# A nanobody interface on CTO1 family protein C17G9.12c

The binder covers a largely helical surface of CTO1 family protein C17G9.12c from Schizosaccharomyces pombe, where aromatic side chains lie among acidic ones. All structures and binding effects described here are computed, not measured.

Target sequence: MLYIVDFDETITTYDTIHLLAEAVNKPEEWSVISDKYWQEYLAWREALPHSTTLTSYLPLLGGSRYLEEASIKRIEKSQYFSGLSEGALDNIVQLITLRAGFVEFINALVPDLRVSKTIFHVLSVNWSARVIEQTLLHHTDLTADLLCVHANDFDFDTSTNTTNGRILARNASSLLMNSTDKVREFRRIVQTDAVSSPLNVVYIGDSPTDFGCLQISPISILMRSNQKYYDILSRFEDVQLVDISEFPVQKAVPGKKIIYTCSDWCAIQKAFLA

Starting nanobody sequence: QWQLVESGGGLVQAGGSLRLSCTASGFTFSNYAMGWYRQTAGNEREWVAFIGTAGDTTYADSVKGRFTISRDNAKNTVYLQMNSLKPEDTAVYYCATHRYYGSGSYEDYWGQGTPVTVSS

This is the structural model for those sequences.
């Protein structure tokens, strides 16, 4: 089984990205960045047409790349994230809680990971692959050789051992900013590691950045972090939402993508590791 | 706990005016942009107006020249002055803020809404 998993609100209980800006603790400088992002976000959202299918919705989500890229460029130009130590980033890990059942699930998976019967990847738009890695290594039985994180990361100035204000891709061909970028990297992971069949691939995510991967993965799981995301998917004519307790569904409906749903990792463990 | 409370809605004749207020609590108001939205039955919420932390404003095309957004940071309050009201402006009006977390991550915070009815 090849697992490709989102981090924020899928593995974690809550969003962790906000902790990065809070670690800098310059709220007036952050508000300037936030105002510009929101102005561009409103202009983009105002122009969105209505969609009745996930297939037609996904290209519209891809249209957000320019506003995400513009925000990162403003952040880099302002040097907002310059001067963070590794210790400052590692302190964020202590503030992170994991979703119920994840530690049990991943620790039960470790024996199969060591012998390559199972493979585990994290795929995230987060800005700190370090925080993701340190969170998983400190809270689970995972070791660095069993884990691959595909995310963005802060670049370091080797002369000061602090961040230099740049945000770079890590284990990805370019920055991970939206659903289209996640699909690009999902396909690269599958081409490298899926040795038997596409039916052995599971994608797990919670939010619109995951919707592209949820559409194309052979097995797709929505972690129900927020009812609004469930409601978005439930309106689409080409999607069928099914509780993970019914896995595997024996009859696929032609023209509909099955996306399994759950609220915690205990339900996933029962379905896959029972 | 972040809270937004709207007030000032009511019944008004076409061509009339209303001023909506939204009072914020639970966060540092001056650090967040504010917006007004409206919703009619059976439709999605529609953006109306935006005001940034520096006082810069933008408006939806349907309300430009008729509506004015303003803020008073000392009172933690955002206002919507609505002039030359039309029956088409009938909706529930919501104030909102967004908390941008970075990397496409954000959270929306909404008031409970205040109803506005514009009679012909």
């Amino acid at each position: 089984m090849l697992y490709i998993v989102d981090f924020d609100e899928t593995i974690t209980t809550y969003d962790t990205i906000h902790l990065l800006a809070e670690a800098v603790n310059k709220p007036e400088e952050w508000s300037v960045i936030s105002d510009k992002y929101w102005q561009e976000y409103l202009a983009w959202r105002e122009a969105l047409p209505h969609s009745t299918t996930l297939t037609s919705y996904l290209p519209l989500l891809g249209g957000s790349r320019y506003l995400e890229e513009a925000s990162i460029k403003r952040i880099e130009k302002s040097q907002y994230f310059s001067g963070l130590s590794e210790g400052a980033l590692d302190n964020i890990v202590q503030l992170i809680t994991l979703r119920a059942g994840f530690v049990e699930f991943i620790n039960a998976l470790v024996p199969d990971l060591r012998v390559s019967k199972t493979i585990f990847h994290v795929l995230s738009v987060n800005w700190s692959a370090r925080v993701i890695e340190q969170t998983l290594l400190h809270h689970t039985d995972l070791t660095a050789d069993l884990l691959c994180v595909h995310a963005n990361d802060f670049d370091f100035d080797t002369s000061t051992n602090t961040t230099n204000g740049r945000i770079l891709a890590r284990n990805a061909s370019s920055l991970l900013m939206n659903s289209t970028d996640k699909v690009r990297e999902f396909r690269r992971i599958v081409q490298t590691d899926a040795v038997s069949s596409p039916l052995n691939v599971v994608y797990i995510g919670d939010s619109p950045t995951d919707f592209g991967c949820l559409q194309i993965s052979p097995i797709s799981i929505l972690m129900r972090s927020n009812q609004k995301y469930y409601d978005i998917l439930s309106r689409f004519e080409d999607v069928q939402l099914v509780d993970i307790s019914e896995f595997p569904v024996q009859k696929a409906v032609p023209g509909k993508k099955i996306i399994y749903t759950c609220s915690d990792w205990c339900a996933i463990q029962k379905a896959f590791l029972a | 706990q972040w809270q937004l409370v709207e007030s000032g809605g009511g019944l008004v004749q076409a061509g009339g005016s209303l001023r909506l207020s939204c009072t914020a609590s639970g966060f540092t108001f001056s650090n967040y942009a504010m917006g007004w939205y409206r919703q009619t039955a059976g439709n999605e919420r529609e953006w109306v107006a935006f005001i940034g932390t520096a006082g810069d404003t933008t408006y939806a095309d349907s309300v430009k020249g008729r509506f004015t957004i303003s803020r008073d940071n000392a009172k933690n309050t955002v206002y919507l002055q609505m002039n030359s009201l039309k029956p088409e402006d009938t909706a529930v009006y919501y104030c909102a803020t967004h908390r941008y977390y970075g990397s496409g991550s954000y959270e929306d915070y909404w008031g409970q809404g205040t109803p506005v009815t514009v009679s012909s």

Numbering runs sequentially along each chain and follows no antibody scheme. Initially, framework W47 rests against target L42 and E46. In CDR2, F50 covers target W38, Q39 and L42, while T53 hydrogen-bonds to target D35. CDR3 places H98 against target W38, R99 in a salt bridge with target E22, and Y100 among target W30, S34 and Y37. Each variant is built on the current lead, the best design so far, and compared with it.

## CDR3 and the adjoining CDR2

The first variant carries G104W/Y106S/E107F, and the predicted outcome for binding is essentially no change. In a shifted pose, W104 meets target W44, R45, L61 and P208, replacing glycine's backbone hydrogen bond to target E68. Binder position 106 trades aromatic contact with target Y41 for hydrogen bonds to target E9 and N226, while F107 finds no stable partner. Gains and losses may cancel, and the starting design remains the current lead.

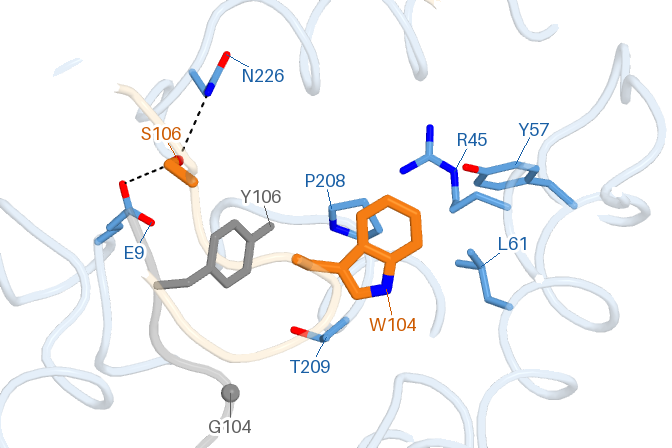
G104W and Y106S near target E9, R45, L61, P208 and N226, with the old binder overlaid on the new pose (old side chains gray, new ones orange, target residues blue). In every panel, a dashed line is a polar contact in that particular model; a bond that most other predictions lack is treated as absent in the text.

Following G104K/E107F, the binder is expected to bind less tightly. K104 gives up the backbone bond to target E68 and forms salt bridges with target D6 and D206, while F107 contacts target W38 and L42. These favorable-looking contacts do not explain the decline, although stripping water from the lysine may be costly.

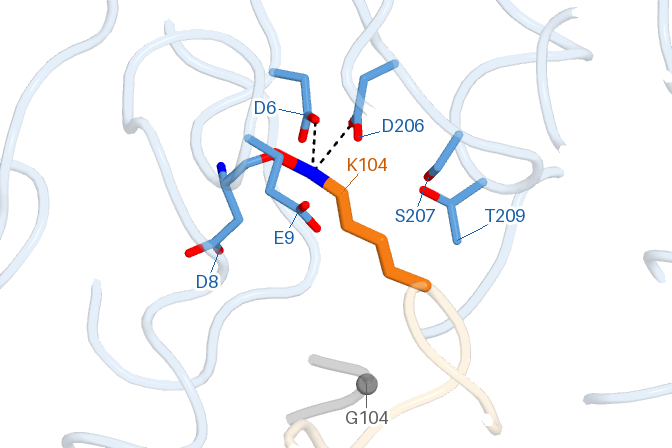
G104K near target D6, D8 and D206, with the old binder overlaid on the new pose.

Incorporating G52R/H98L is predicted to reduce affinity sharply. Beforehand, binder G52 grazes target D35 and H98 lies against target W38. The variant cannot be placed reliably, so its contacts are unknown. Arginine may not fit the glycine's space, or leucine may replace the histidine ring poorly.

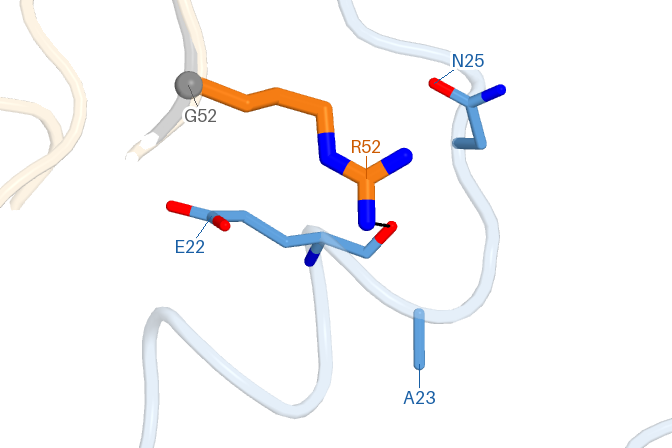
G52R with target E22, A23 and N25, with the old binder overlaid on the new pose.

Compared with the current lead, the binder carrying D56E/E107F shows a gain in predicted affinity. Binder position 56 still only brushes target Q39, and position 107 still lacks a lasting contact, so local interactions do not explain the gain. Elsewhere, binder R99 gains hydrogen bonds to target S31 and the P27 backbone, and binder D61 approaches the like-charged target E46. This variant becomes the current lead.

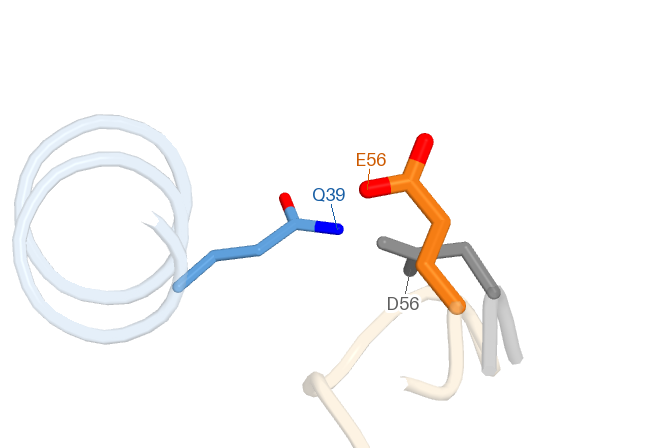
D56E beside target Q39.

## The central stretch of CDR3

The next variant introduces R99W/Y101N, and the computed outcome is a large decline in binding. Binder position 99 exchanges its bonds to target P27 and S31 for contact with H18 and a backbone hydrogen bond to W38. Position 101 leaves target H18 and W30 for D15 and I17, and binder Y100 loses its backbone bond to target W30. Together, the substitutions appear to unseat this stretch of loop.

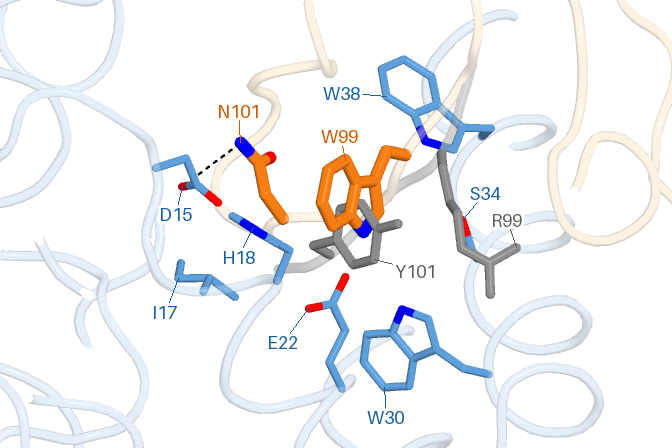
R99W and Y101N among target D15, I17, H18, W30 and W38.

Following S103P, the binder is predicted to hold the target more tightly. Serine hydrogen-bonds to target E68 and touches V125 and M177, whereas proline nestles against target E68, V125 and W127. Binder Y100 picks up a hydrogen bond to target E68. The proline ring plausibly suits this partly nonpolar patch and stiffens the loop, and it is carried forward.

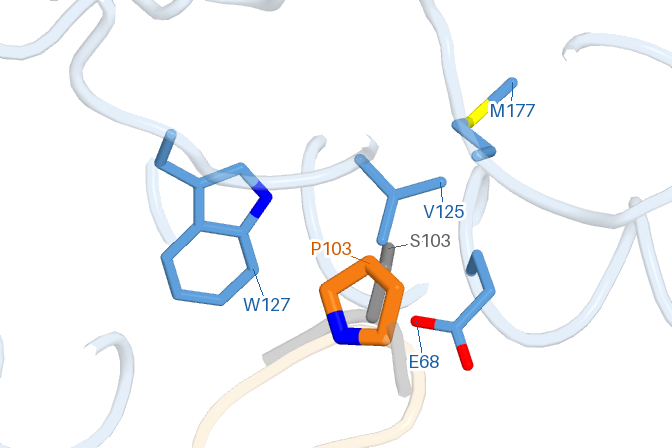
S103P beside target E68, V125, W127 and M177.

## CDR2 and the framework

Incorporating E56D/D61K is expected to leave affinity about the same. Either acid at binder position 56 makes only marginal contact with target Q39. K61 keeps the backbone hydrogen bond to target E46 and removes the like-charge pairing, which suggests that this repulsion matters little. Neither substitution is adopted here.

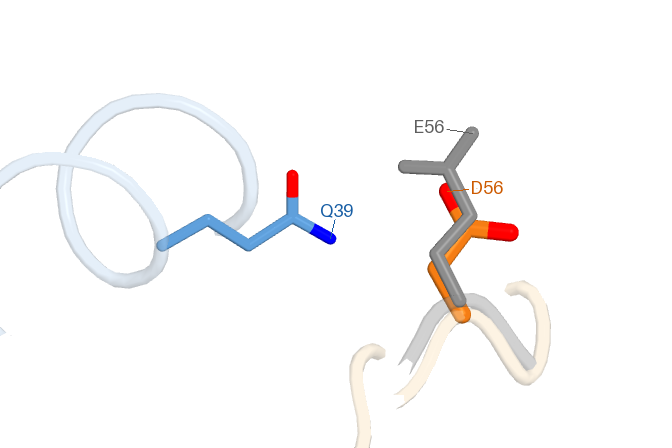
E56D beside target Q39.

Relative to the current lead, T53H/T58I/H98R shows a large loss of modelled affinity. H53 preserves threonine's bonds to target D35 and adds target V32, I58 closes on target Q39, and R98 reaches target Y37 as well as W38. However, the pose moves and binder R99 loses its bonds to target P27 and S31. The bulkier residues may force a poorer fit, though none is tested alone.

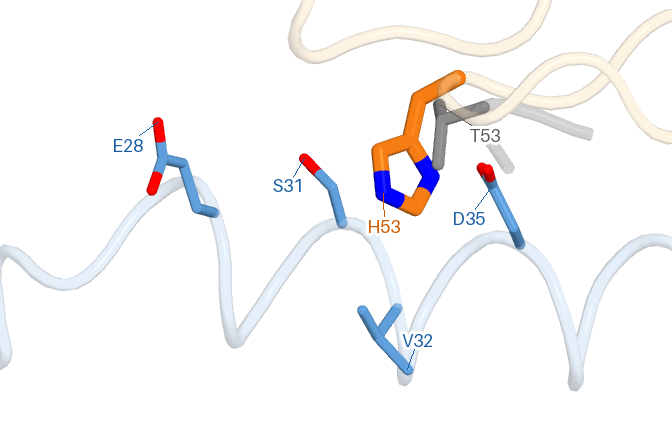
T53H near target E28, S31, V32 and D35.

## Contacts across the three CDRs

With G35A/E56D/P103S, the predicted outcome is a decline in binding. Binder A35 gains contact with target W38, and D56 hydrogen-bonds to target Q39 while sitting near the like-charged target D35. S103 recovers its bond to target E68 but gives up target W127. Since proline helps on its own, its removal is the likeliest cause.

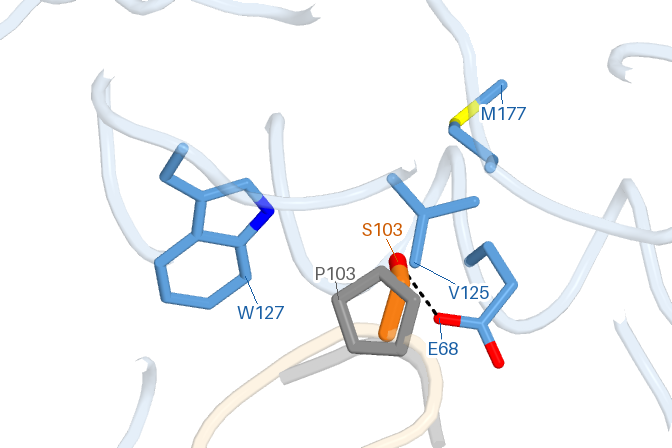
P103S beside target E68, V125, W127 and M177.

Following A33N/G35A/E56D/Y106H/F107Y, the binder is expected to bind slightly more tightly. N33 hydrogen-bonds to target D35, which alanine hardly reaches. Binder D56 bonds to target Q39 despite the nearby charge of target D35, and binder A35 has no persistent contact. H106 keeps tyrosine's interactions with target Y37 and W38 and adds Y41. Unlike phenylalanine, Y107 engages the target, hydrogen-bonding to D15 and leaning on H18. The added polar contacts may help, but no single substitution can be credited. All five enter the current lead.

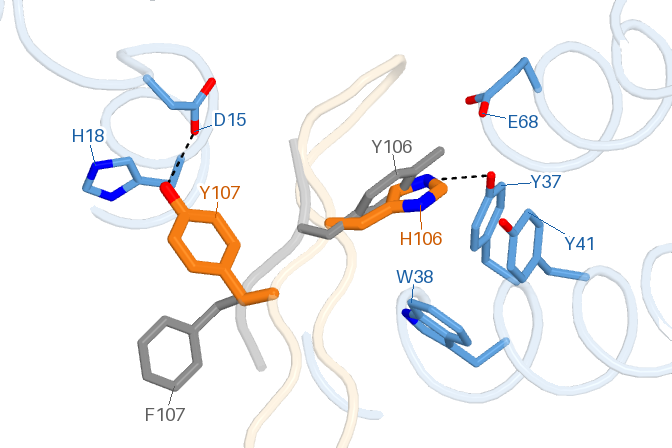
Y106H and F107Y among target D15, H18, Y37, W38 and Y41.

Incorporating N33A/D61K/D108Q does not appreciably alter predicted affinity. A33 forfeits the hydrogen bond to target D35, while binder T53 settles against target S31 and D35. K61 adds a backbone bond to target E46, and Q108 lies against target W38, which aspartate only skims. These gains may offset the loss, and the current lead stands.

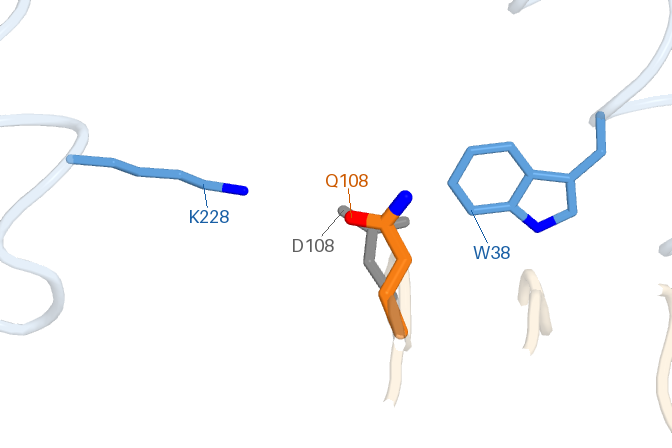
D108Q near target W38 and K228.

Against the current lead, N33A/D61K/D108E shows no real change in computed affinity. The bond to target D35 is again lost from position 33, K61 bonds to target E46, and E108 meets target W38. Glutamate and glutamine behave alike, suggesting that charge at binder position 108 is unimportant.

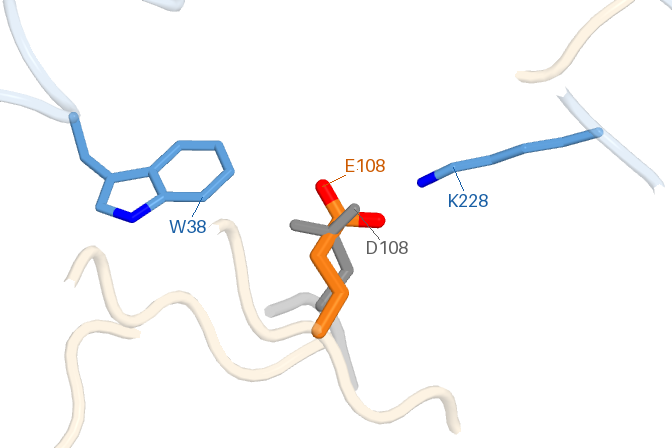
D108E near target W38 and K228.

## Loop positions along the target helices

The single substitution N33V is made, and the modelled outcome is weaker binding. Valine touches target D35 but cannot replace asparagine's hydrogen bond, and binder F50 loses contact with that aspartate. Because the alanine variants tolerate losing the bond, albeit alongside other substitutions, the problem may be a branched nonpolar group against the carboxylate.

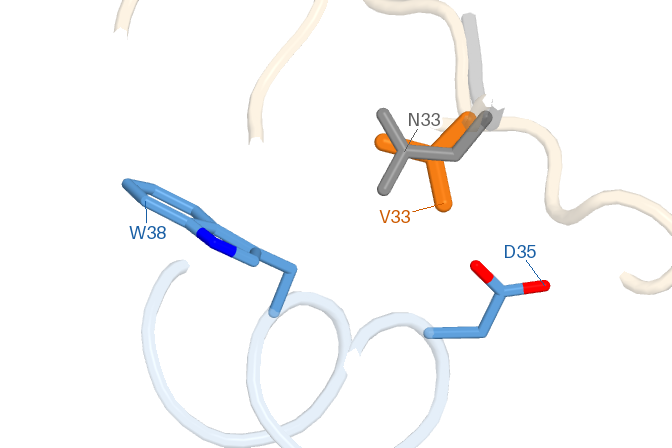
N33V beside target D35 and W38.

Following A54R/D61K, the binder is predicted to bind less tightly. Where alanine grazes target D35, R54 lies against target V32, and binder N31 and R99 lose their hydrogen bonds to target S31. K61 makes the same backbone bond to target E46 as in the neutral variants, so the arginine is the more probable cause.

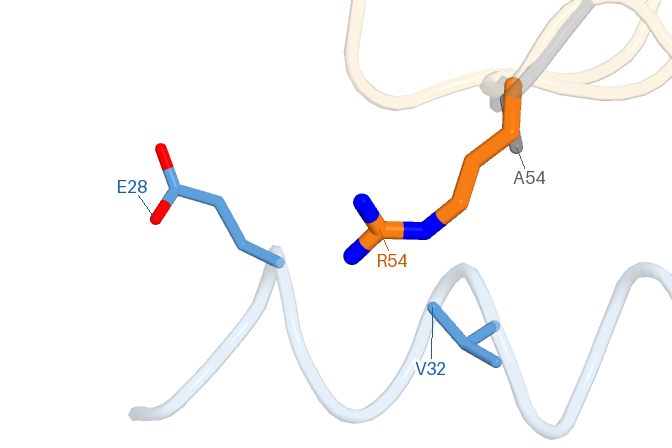
A54R near target E28 and V32.

Incorporating D61K/Y101W is expected to leave affinity essentially unchanged. W101 retains tyrosine's contacts with target H18, A21 and W30 and extends to E22. K61 again bonds to target E46, while binder P103 loses target M177. The larger ring seems tolerated without benefit, and the variant is not kept.

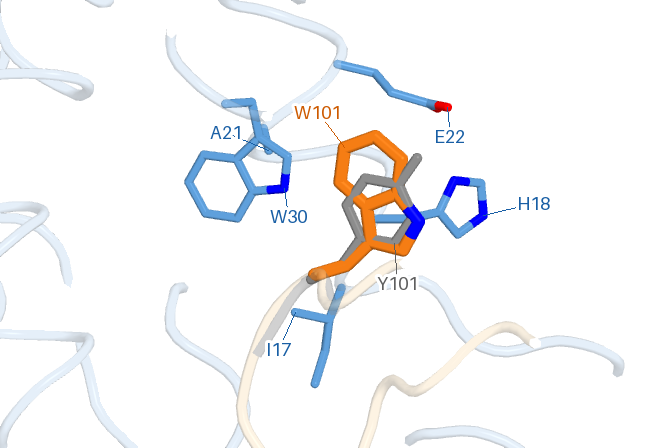
Y101W among target H18, A21, E22 and W30.

## The whole interface

The best design overall carries A33N/G35A/S103P/Y106H/E107Y relative to the start, with position 56 back at aspartate. Its interface is confidently modelled, and its predicted binding is far better than that of the starting design.

Final sequence: QWQLVESGGGLVQAGGSLRLSCTASGFTFSNYNMAWYRQTAGNEREWVAFIGTAGDTTYADSVKGRFTISRDNAKNTVYLQMNSLKPEDTAVYYCATHRYYGPGSHYDYWGQGTPVTVSS

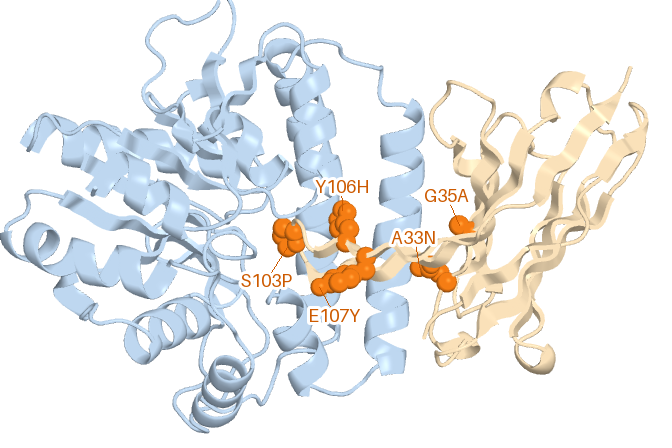
The final complex, with the target pale blue, the binder pale orange and side chains that differ from the start as orange spheres.

The predictions favor a binder whose CDR3 carries much of the interface with ring-shaped side chains. The clearest preference is proline at 103, against target E68, V125, W127 and M177. Binder Y100 combines packing with hydrogen bonds to target E68 and S71, and position 101 accepts tyrosine or tryptophan against target H18 and W30. Polar rings at 106 and 107 and asparagine at 33 supply hydrogen bonds to target Y37, D15 and D35, respectively, though their slight benefit appears only within a larger set. Binder W47, F50 and H98 cover the target's W38 and L42 patch, while polar T53 and R99 hold target D35 and S31.

The predictions disfavor valine at binder position 33 and, on the evidence of combined substitutions, bulky residues at 52 to 54, lysine at 104, and replacing H98 or the R99 and Y101 pair. Changing the charge at 61 or 108 offers little, and added contacts alone do not ensure tighter predicted binding.